# Substitutions in a minibinder against a bacterial YhcH/YjgK/YiaL family protein

The most distinctive residue of the site was a glutamate on one of the target's strands, hydrogen-bonded to a histidine of the binder amid a surface made largely of loops. The target was a bacterial YhcH/YjgK/YiaL family protein, and the binder a helical miniprotein of 90 residues. Every structure and binding effect described here was computed, not measured.

Target sequence: MIVSDLQNSSRIEGLHPLFKALFEYVKANDLLHAELGRIELKGDDLYINNVNPECVASDKQVLEVHRDYIDVHILLEGTETIGWTAIGDVSCEIKPYEKEGDCALYSDTPAVFVTLRPEQFMIVYPEDPHAPVIGEGKIRKLIAKVRI

Starting binder: SRFRREVREVIRLIRELREDPRSERRLEKLEAAAYRIFRRHREELESHGITEKEIARYFAEFQHFYNIRDEEKLRAKLRQAEARFEALLR

Co-folded model of the target and the binder:
């Protein structure tokens, strides 16, 4: 997993062929004031969900695991905490992996909590179980999906 | 009761989302309404046999509906959710 900010995204853009296009798009567009919903940058290979979720308490959120996609969580407004733990440390499965939705769920307690401010991001790979949207109140964020 | 009133509201919001399954605004309203039940009424949910793990799973499933590409699969998930909440009124 990677935690950084939009100003410094060039450091990690070489880690996937589609990262540069993703971060250039996000920097070039005022997505905080754009419509909510899905933005397809390259069909199903690269898309963004622009969302305005209500945060939940840490003990009410679960770990999610994806297999087909990298998640790039980019905060636009508010404060978000994301829990993380290593894939080797999860054991309490509550939803087995389903191809539709590309998701499995675990109820293990996160080992690490990362708090994002606006213009900060967290990249999570399939080996990175994570618990997003922890906090209080509404936030505005992007969830980019980058096909492995 | 407040519990029953809130459950009826969630059912209404599920039905509204089924009419326009890609509406982010309707999904947001549904998530918030469901979360209020899960936060406020845990004892009542437990009295209906709904465990802490099931609560966490059901809420997390709502949070991932935006990733379900097959609209018919999404509608099926929404019907399942509707049935779960209807059972709480019996």
């Amino acid at each position: 997993m990677i935690v950084s900010d939009l100003q410094n995204s060039s450091r990690i853009e070489g880690l996937h062929p589609l990262f540069k296009a993703l971060f250039e798009y996000v920097k070039a567009n005022d997505l905080l004031h754009a419509e909510l919903g899905r933005i397809e940058l390259k069909g199903d290979d690269l898309y963004i969900n622009n969302v305005n979720p209500e945060c939940v308490a840490s003990d009410k959120q679960v770990l999610e695991v994806h297999r087909d996609y990298i998640d790039v969580h980019i905060l636009l407004e508010g404060t978000e905490t994301i829990g993380w733990t290593a894939i080797g440390d999860v054991s309490c499965e509550i939803k087995p992996y389903e191809k539709e939705g590309d998701c499995a769920l675990y109820s293990d307690t996160p080992a690490v909590f990362v708090t994002l401010r606006p213009e900060q991001f967290m990249i999570v790979y399939p080996e990175d179980p994570h618990a997003p949207v922890i906090g209080e109140g509404k936030i505005r964020k992007l969830i980019a999906k980058v096909r492995i | 009761s407040r519990f029953r009133r809130e459950v009826r509201e969630v059912i209404r919001l599920i039905r509204e989302l089924r009419e326009d399954p890609r509406s982010e605004r309707r999904l947001e309203k549904l998530e918030a309404a469901a979360y209020r039940i899960f936060r406020r009424h845990r004892e009542e949910l437990e009295s209906h046999g709904i465990t802490e793990k099931e609560i966490a799973r059901y809420f997390a499933e709502f949070q991932h509906f935006y990733n379900i590409r097959d609209e018919e699969k999404l509608r099926a998930k929404l019907r399942q959710a509707e049935a779960r909440f209807e059972a709480l009124l019996r």

Each step was compared with the parent sequence, meaning the best design up to that point.

## Step 1: R69M

Binder Arg69, in a loop, formed salt bridges with target Glu40 and Asp44, lay against Arg38, and hydrogen-bonded to Glu100 through its backbone. Under R69M, predicted binding was far worse. The binder could no longer be placed reliably, probably because neutral methionine cannot pair with the two carboxylates.

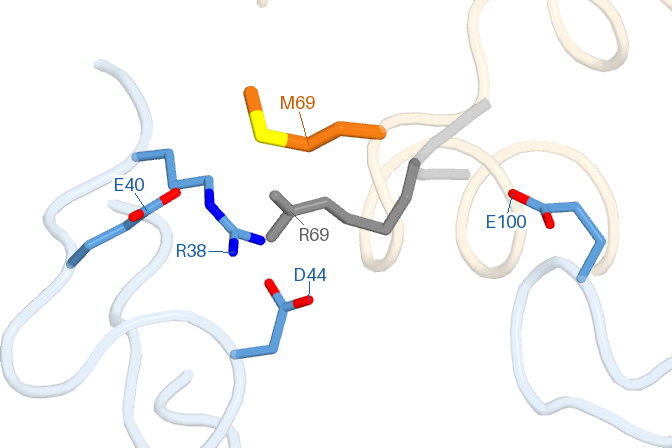
R69M overlaid on the parent pose, with the old side chain gray, the new one orange, and target Arg38, Glu40, Asp44 and Glu100 blue. Here and below, any dashes link polar atoms that lie close in one sampled model; the discussion ignores those that don't recur across predictions.

## Step 2: Y66H

Tyr66, on the binder's third helix, rested against the target's strand residues Asn49 and Ile143. Once Y66H was in the sequence, predicted affinity was higher, and the substitution was kept. Histidine retained only the Asn49 contact, and binder Arg42 and Arg69 let go of target Lys60 and Glu100, respectively. A smaller, more polar ring may suit this spot, though the contacts alone did not explain the gain.

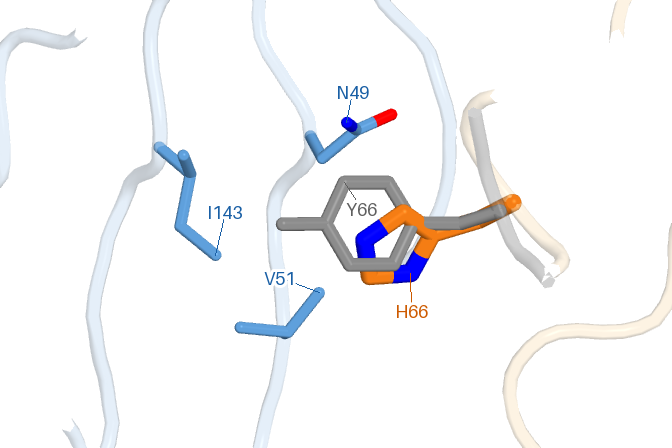
Y66H with target Asn49, Val51 and Ile143.

## Step 3: Y35K/E52A/I68Y

Binder Tyr35 lay against target Val56 and Lys60 and hydrogen-bonded to the Ala57 backbone. Binder Glu52 had no lasting partner on the target, while Ile68 touched target Glu100. Against the parent sequence, Y35K/E52A/I68Y was computed to bind far worse. No dependable complex emerged, and the damage could not be assigned to any one substitution.

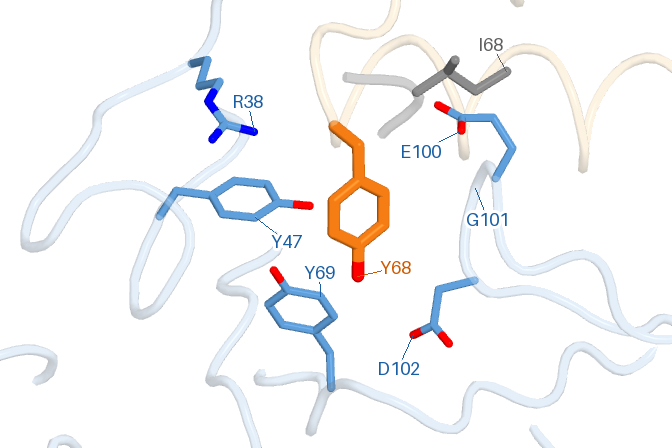
I68Y overlaid on the parent pose, near target Arg38, Tyr47, Glu100 and Gly101.

## Step 4: E52K

Binder Glu52, on the third helix, made no persistent contact with the target. The predicted outcome of E52K was a large loss of binding. Lysine found no partner either, so the contacts offered no explanation. Reversing the charge may have disturbed the binder's own helices or its longer-range attraction to the target.

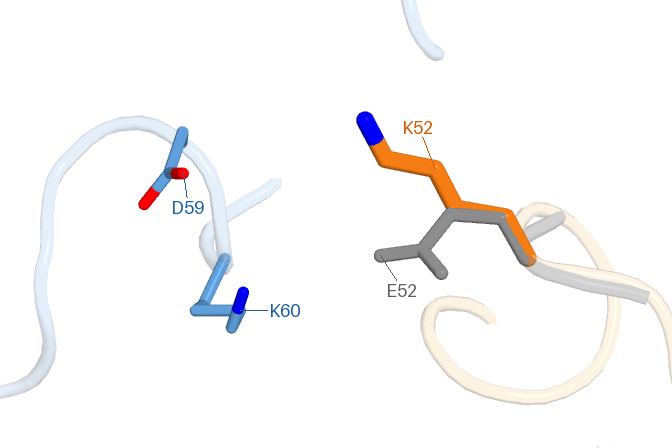
E52K with target Asp59 and Lys60.

## Step 5: A60L

Ala60, on the binder's third helix, sat against target Leu105. A60L left the modelled hold on the target tighter, and it joined the parent sequence. Leucine leaned on target Val62 instead, while binder Arg57 and Phe59 lost touch with target Ile94 and Val56, respectively. The larger aliphatic side chain plausibly buried more nonpolar surface.

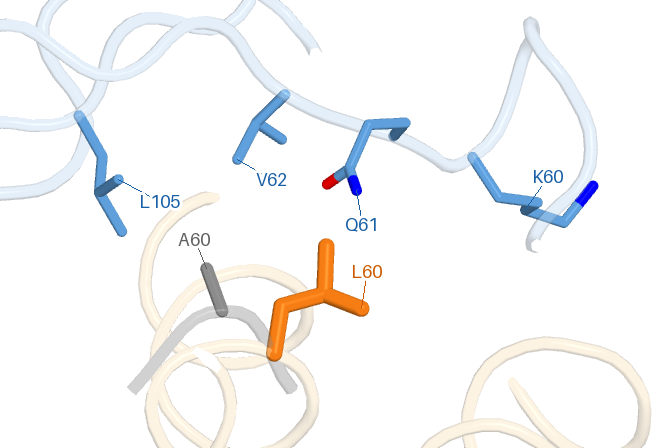
A60L with target Lys60, Gln61, Val62 and Leu105.

## Step 6: E24G/R25E/A56K

On the binder's second helix, Glu24 contacted target Leu36 and Val51, and Arg25 had no steady partner. On the third, Ala56 just grazed target Val62 and Ile94. Under E24G/R25E/A56K, predicted binding was better, and all three were carried forward.

Binder Gly24 and Glu25 only brushed target Leu36, but the new Lys56 lay against target Lys60, Val62 and Ile94, and binder Arg57 regained Ile94. In exchange, binder Leu60 eased away from target Val62, and binder Glu28 and Asn67 lost hydrogen bonds to the target's Asn52 backbone and Tyr47. The lysine's long methylene chain may have filled space between two target loops, although its contribution was never isolated.

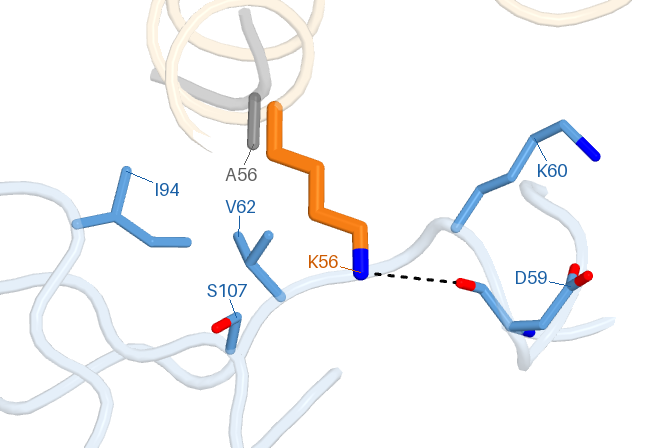
A56K with target Asp59, Lys60, Val62, Ile94 and Ser107.

## Step 7: Y35H

From the second helix, binder Tyr35 reached target Val56, Lys60 and the Ala57 backbone. With Y35H in place, expected affinity was much lower. Histidine settled against target Glu54 and hydrogen-bonded to the Cys55 backbone instead. Binder Glu28 picked up target Leu36, but the third helix lost contacts with target Glu93 and Ile94. The shorter ring probably could not reproduce tyrosine's combination of packing and hydrogen bonding.

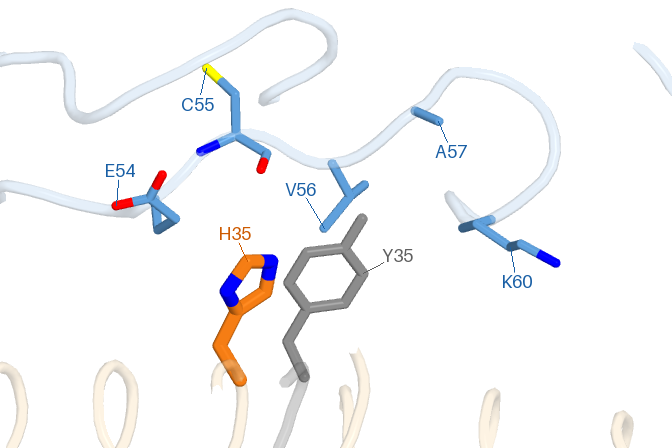
Y35H with target Glu54, Cys55, Val56, Ala57 and Lys60.

## Step 8: Q63W/H64Q/I68V

Binder Gln63 hydrogen-bonded to target Gln61, and binder His64 to target Glu64, with its ring against Cys103 and Leu105. Binder Ile68 skimmed target Glu100 and Gly101. Relative to the parent sequence, Q63W/H64Q/I68V was predicted to bind far worse. The model gave no trustworthy placement. Two hydrogen-bonding residues had changed at once, but this step alone could not apportion the loss.

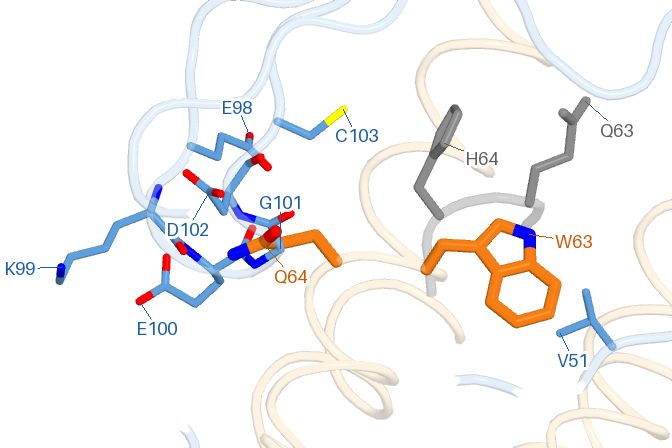
H64Q and Q63W overlaid on the parent pose, with target Val51 and the stretch from Glu98 to Cys103.

## Step 9: Q63W

This time binder Gln63, the partner of target Gln61, was replaced alone. Q63W resulted in a large loss of computed binding. Again there was no well-defined complex, so this substitution was damaging by itself. The bulky indole likely forfeited the hydrogen bond and crowded a space suited to a slender amide.

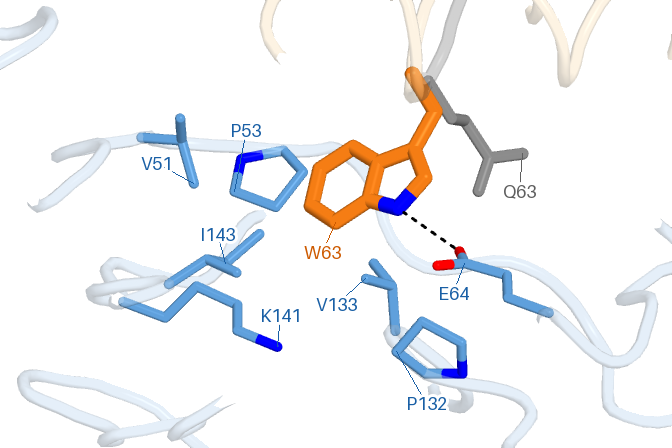
Q63W with target Val51, Pro53, Glu64, Pro132 and Ile143.

## Step 10: D70N

Asp70, in the loop after the binder's third helix, had no stable target contact in the parent sequence. D70N left the predicted hold about as it was and was not adopted. The backbones of binder Asn70 and Arg69 now hydrogen-bonded to target Glu100, which binder Ile68 also touched. Removing a negative charge may have let the loop approach that glutamate, without evident benefit.

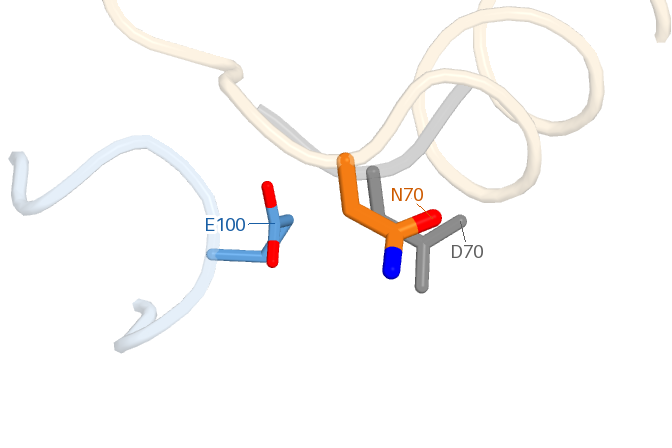
D70N with target Glu100.

## Step 11: I68V

Binder Ile68, in the same loop, made only glancing contact with target Glu100 and Gly101. Under I68V, modelled binding was far worse. The binder's position became uncertain, a surprising response to losing one carbon. Such light contacts did not account for it; isoleucine may help shape the loop that presents binder Arg69.

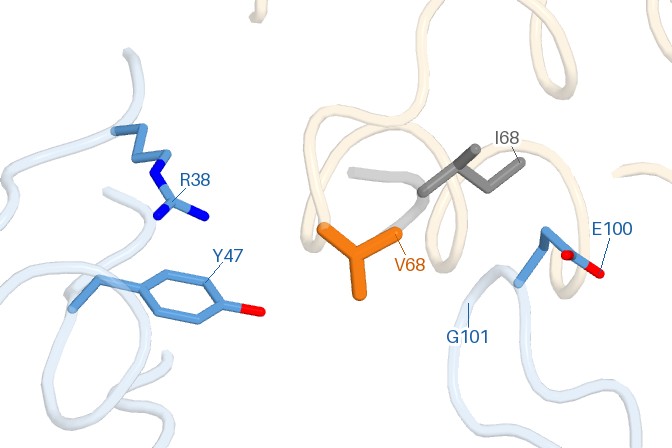
I68V overlaid on the parent pose, with target Arg38, Tyr47, Glu100 and Gly101.

## Step 12: R57L

Arg57, on the binder's third helix, lay along target Ile94 and Lys95. Once R57L was introduced, predicted affinity was lower. Leucine kept only Lys95. Despite new contacts elsewhere, binder Lys53 lost its hydrogen bond to the target's Glu93 backbone, and binder Tyr35 lost target Ala57 and Lys60. Arginine's length or charge may have helped seat the binder against both loops.

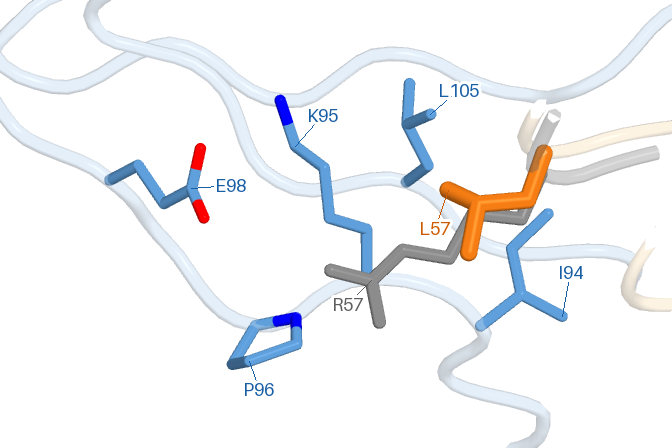
R57L with target Ile94, Lys95, Pro96, Glu98 and Leu105.

## Step 13: F3L

Binder Phe3 sat on the first helix, away from the target. Compared with the parent sequence, F3L was roughly equivalent in predicted binding, and it was not kept. Leucine stayed clear of the target too, though binder Asn67 gained a hydrogen bond to target Lys145. One hydrophobic residue apparently served about as well as the other here.

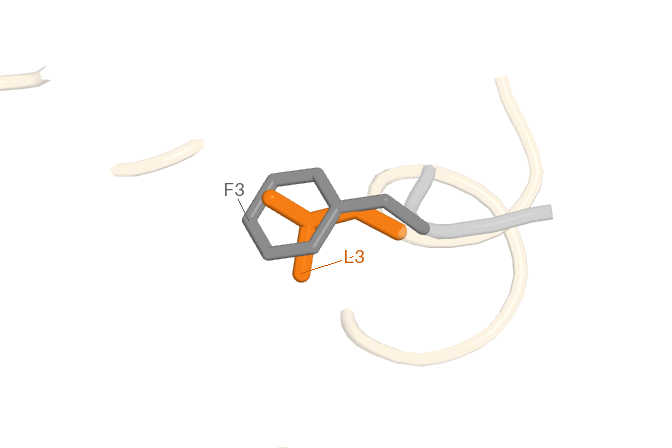
F3L, with no target residue near enough to be drawn.

## Step 14: F62A/H64Q/F65L

Binder Phe62 and Phe65 made no sustained target contact, whereas His64, between them, engaged target Glu64, Cys103 and Leu105. The computed outcome of F62A/H64Q/F65L was a large loss of binding. No reliable arrangement was found. Losing the imidazole may have mattered, but so may trimming two aromatic residues that could support the binder's fold.

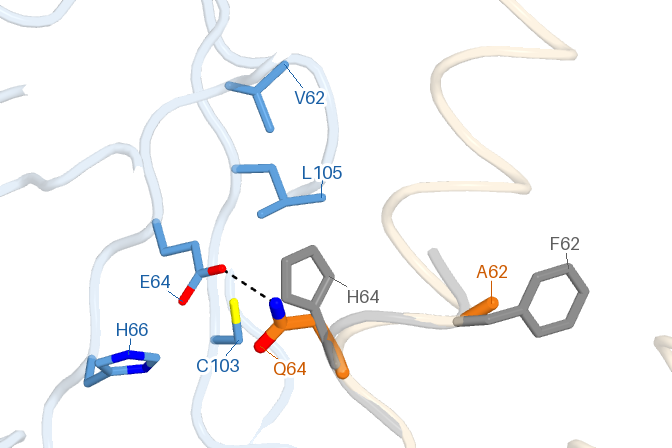
H64Q and F62A with target Val62, Glu64, His66, Cys103 and Leu105.

## Step 15: A32D/Y35H/R39V

Along the binder's second helix, Ala32 grazed target Glu54 and Arg39 grazed target Lys60, while Tyr35 held target Val56, Ala57 and Lys60. A32D/Y35H/R39V left the predicted hold much looser. Binder Asp32 made a salt bridge with target Lys138, but His35 only brushed target Glu54 and Val56, and Val39 had no steady partner. Among other shifts, binder Gln63 lost its bond to target Gln61. Y35H had been harmful alone, and the new salt bridge did not rescue the combination.

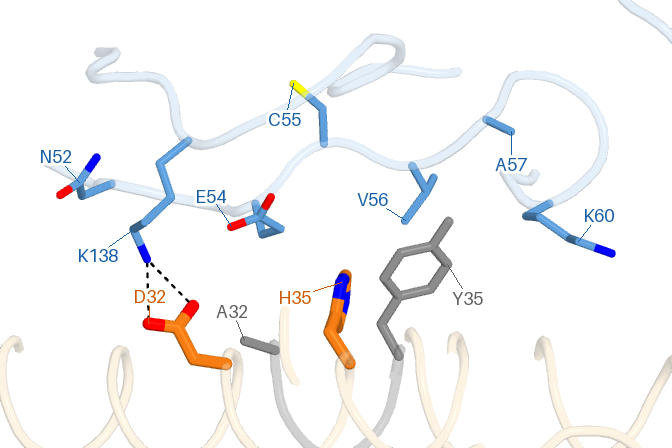
Y35H and A32D with target Glu54, Val56, Ala57, Lys60 and Lys138.

## Step 16: R57V

Binder Arg57, lying against target Ile94 and Lys95, was next changed to valine. Under R57V, binding was predicted to be worse. Valine kept both contacts, so touching those residues was evidently insufficient. As with leucine, binder Lys53 lost the target's Glu93 backbone and binder Tyr35 lost target Lys60, again suggesting that arginine helped position its neighbors. Binder Lys77 also came close to the like-charged target Lys95.

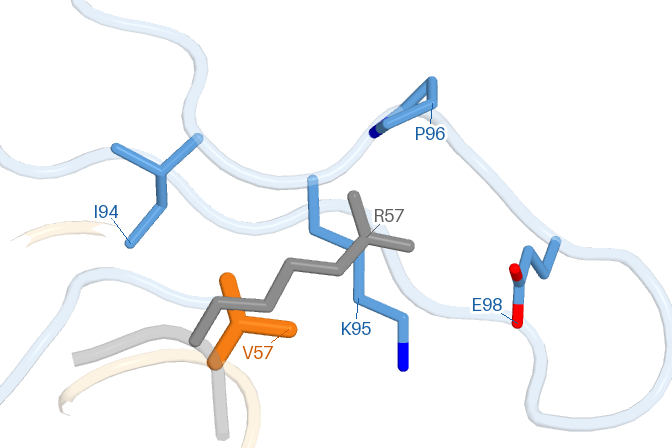
R57V with target Ile94, Lys95, Pro96 and Glu98.

## Step 17: L60Y

In the parent sequence, binder Leu60 lightly touched target Lys60, Gln61 and Val62. With L60Y in the sequence, expected affinity was much lower. The complex could not be modelled with confidence. Since leucine had improved on alanine, the likeliest reading was a space with room for a medium aliphatic side chain but not a long, rigid phenol.

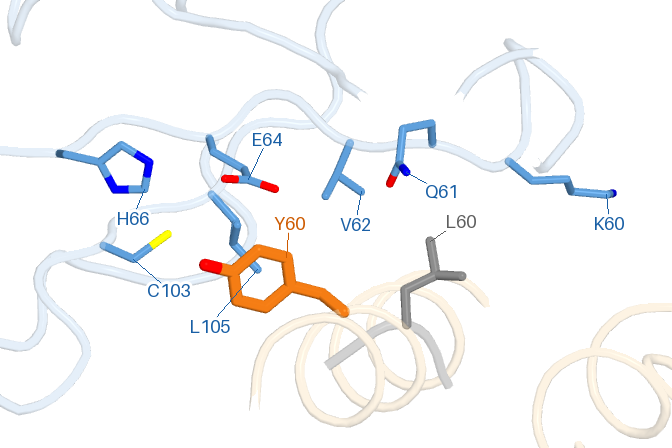
L60Y with target Lys60, Gln61, Val62, Glu64 and Leu105.

## The final design

The best design came from step 6 and carried E24G/R25E/A56K/A60L/Y66H. It was predicted to bind far better than the starting binder, with a confidently modelled interface.

Final binder: SRFRREVREVIRLIRELREDPRSGERLEKLEAAAYRIFRRHREELESHGITEKEIKRYFLEFQHFHNIRDEEKLRAKLRQAEARFEALLR

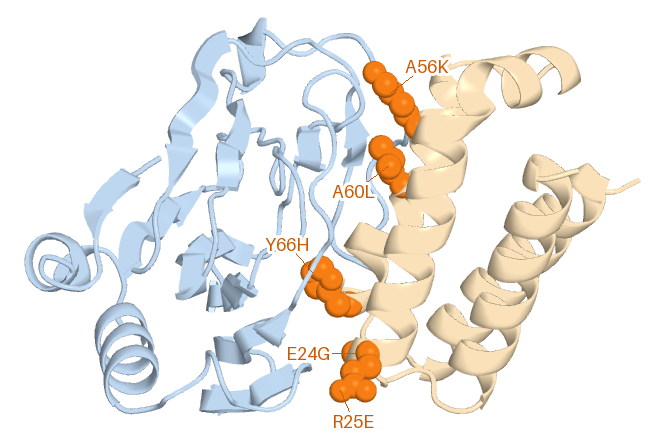
The final complex, with the target pale blue, the binder pale orange, and side chains that differ from the start as orange spheres.

## What this target wants from a binder

The predictions favored tyrosine at binder position 35, reaching target Val56, Lys60 and the Ala57 backbone; glutamine at 63, hydrogen-bonded to target Gln61; and arginine at 69, paired with target Asp44. They also preferred arginine to leucine or valine at 57, along target Ile94 and Lys95. Binder His64 against target Glu64 looked important but was never changed alone. Salt bridges from binder Glu28 and Lys77 to target Lys138 and Glu98 went untested.

Predicted gains came from adjusting size along the binder's third helix: leucine at 60, histidine at 66 beside target Asn49 and, as part of a triple substitution, lysine at 56 between target Val62 and Ile94.

The predictions disfavored large aromatics at binder positions 60 and 63, histidine at 35 and methionine at 69. They also favored keeping binder Glu52 and Ile68, where lysine and valine, respectively, were very costly even though the original residues had little or no contact with the target.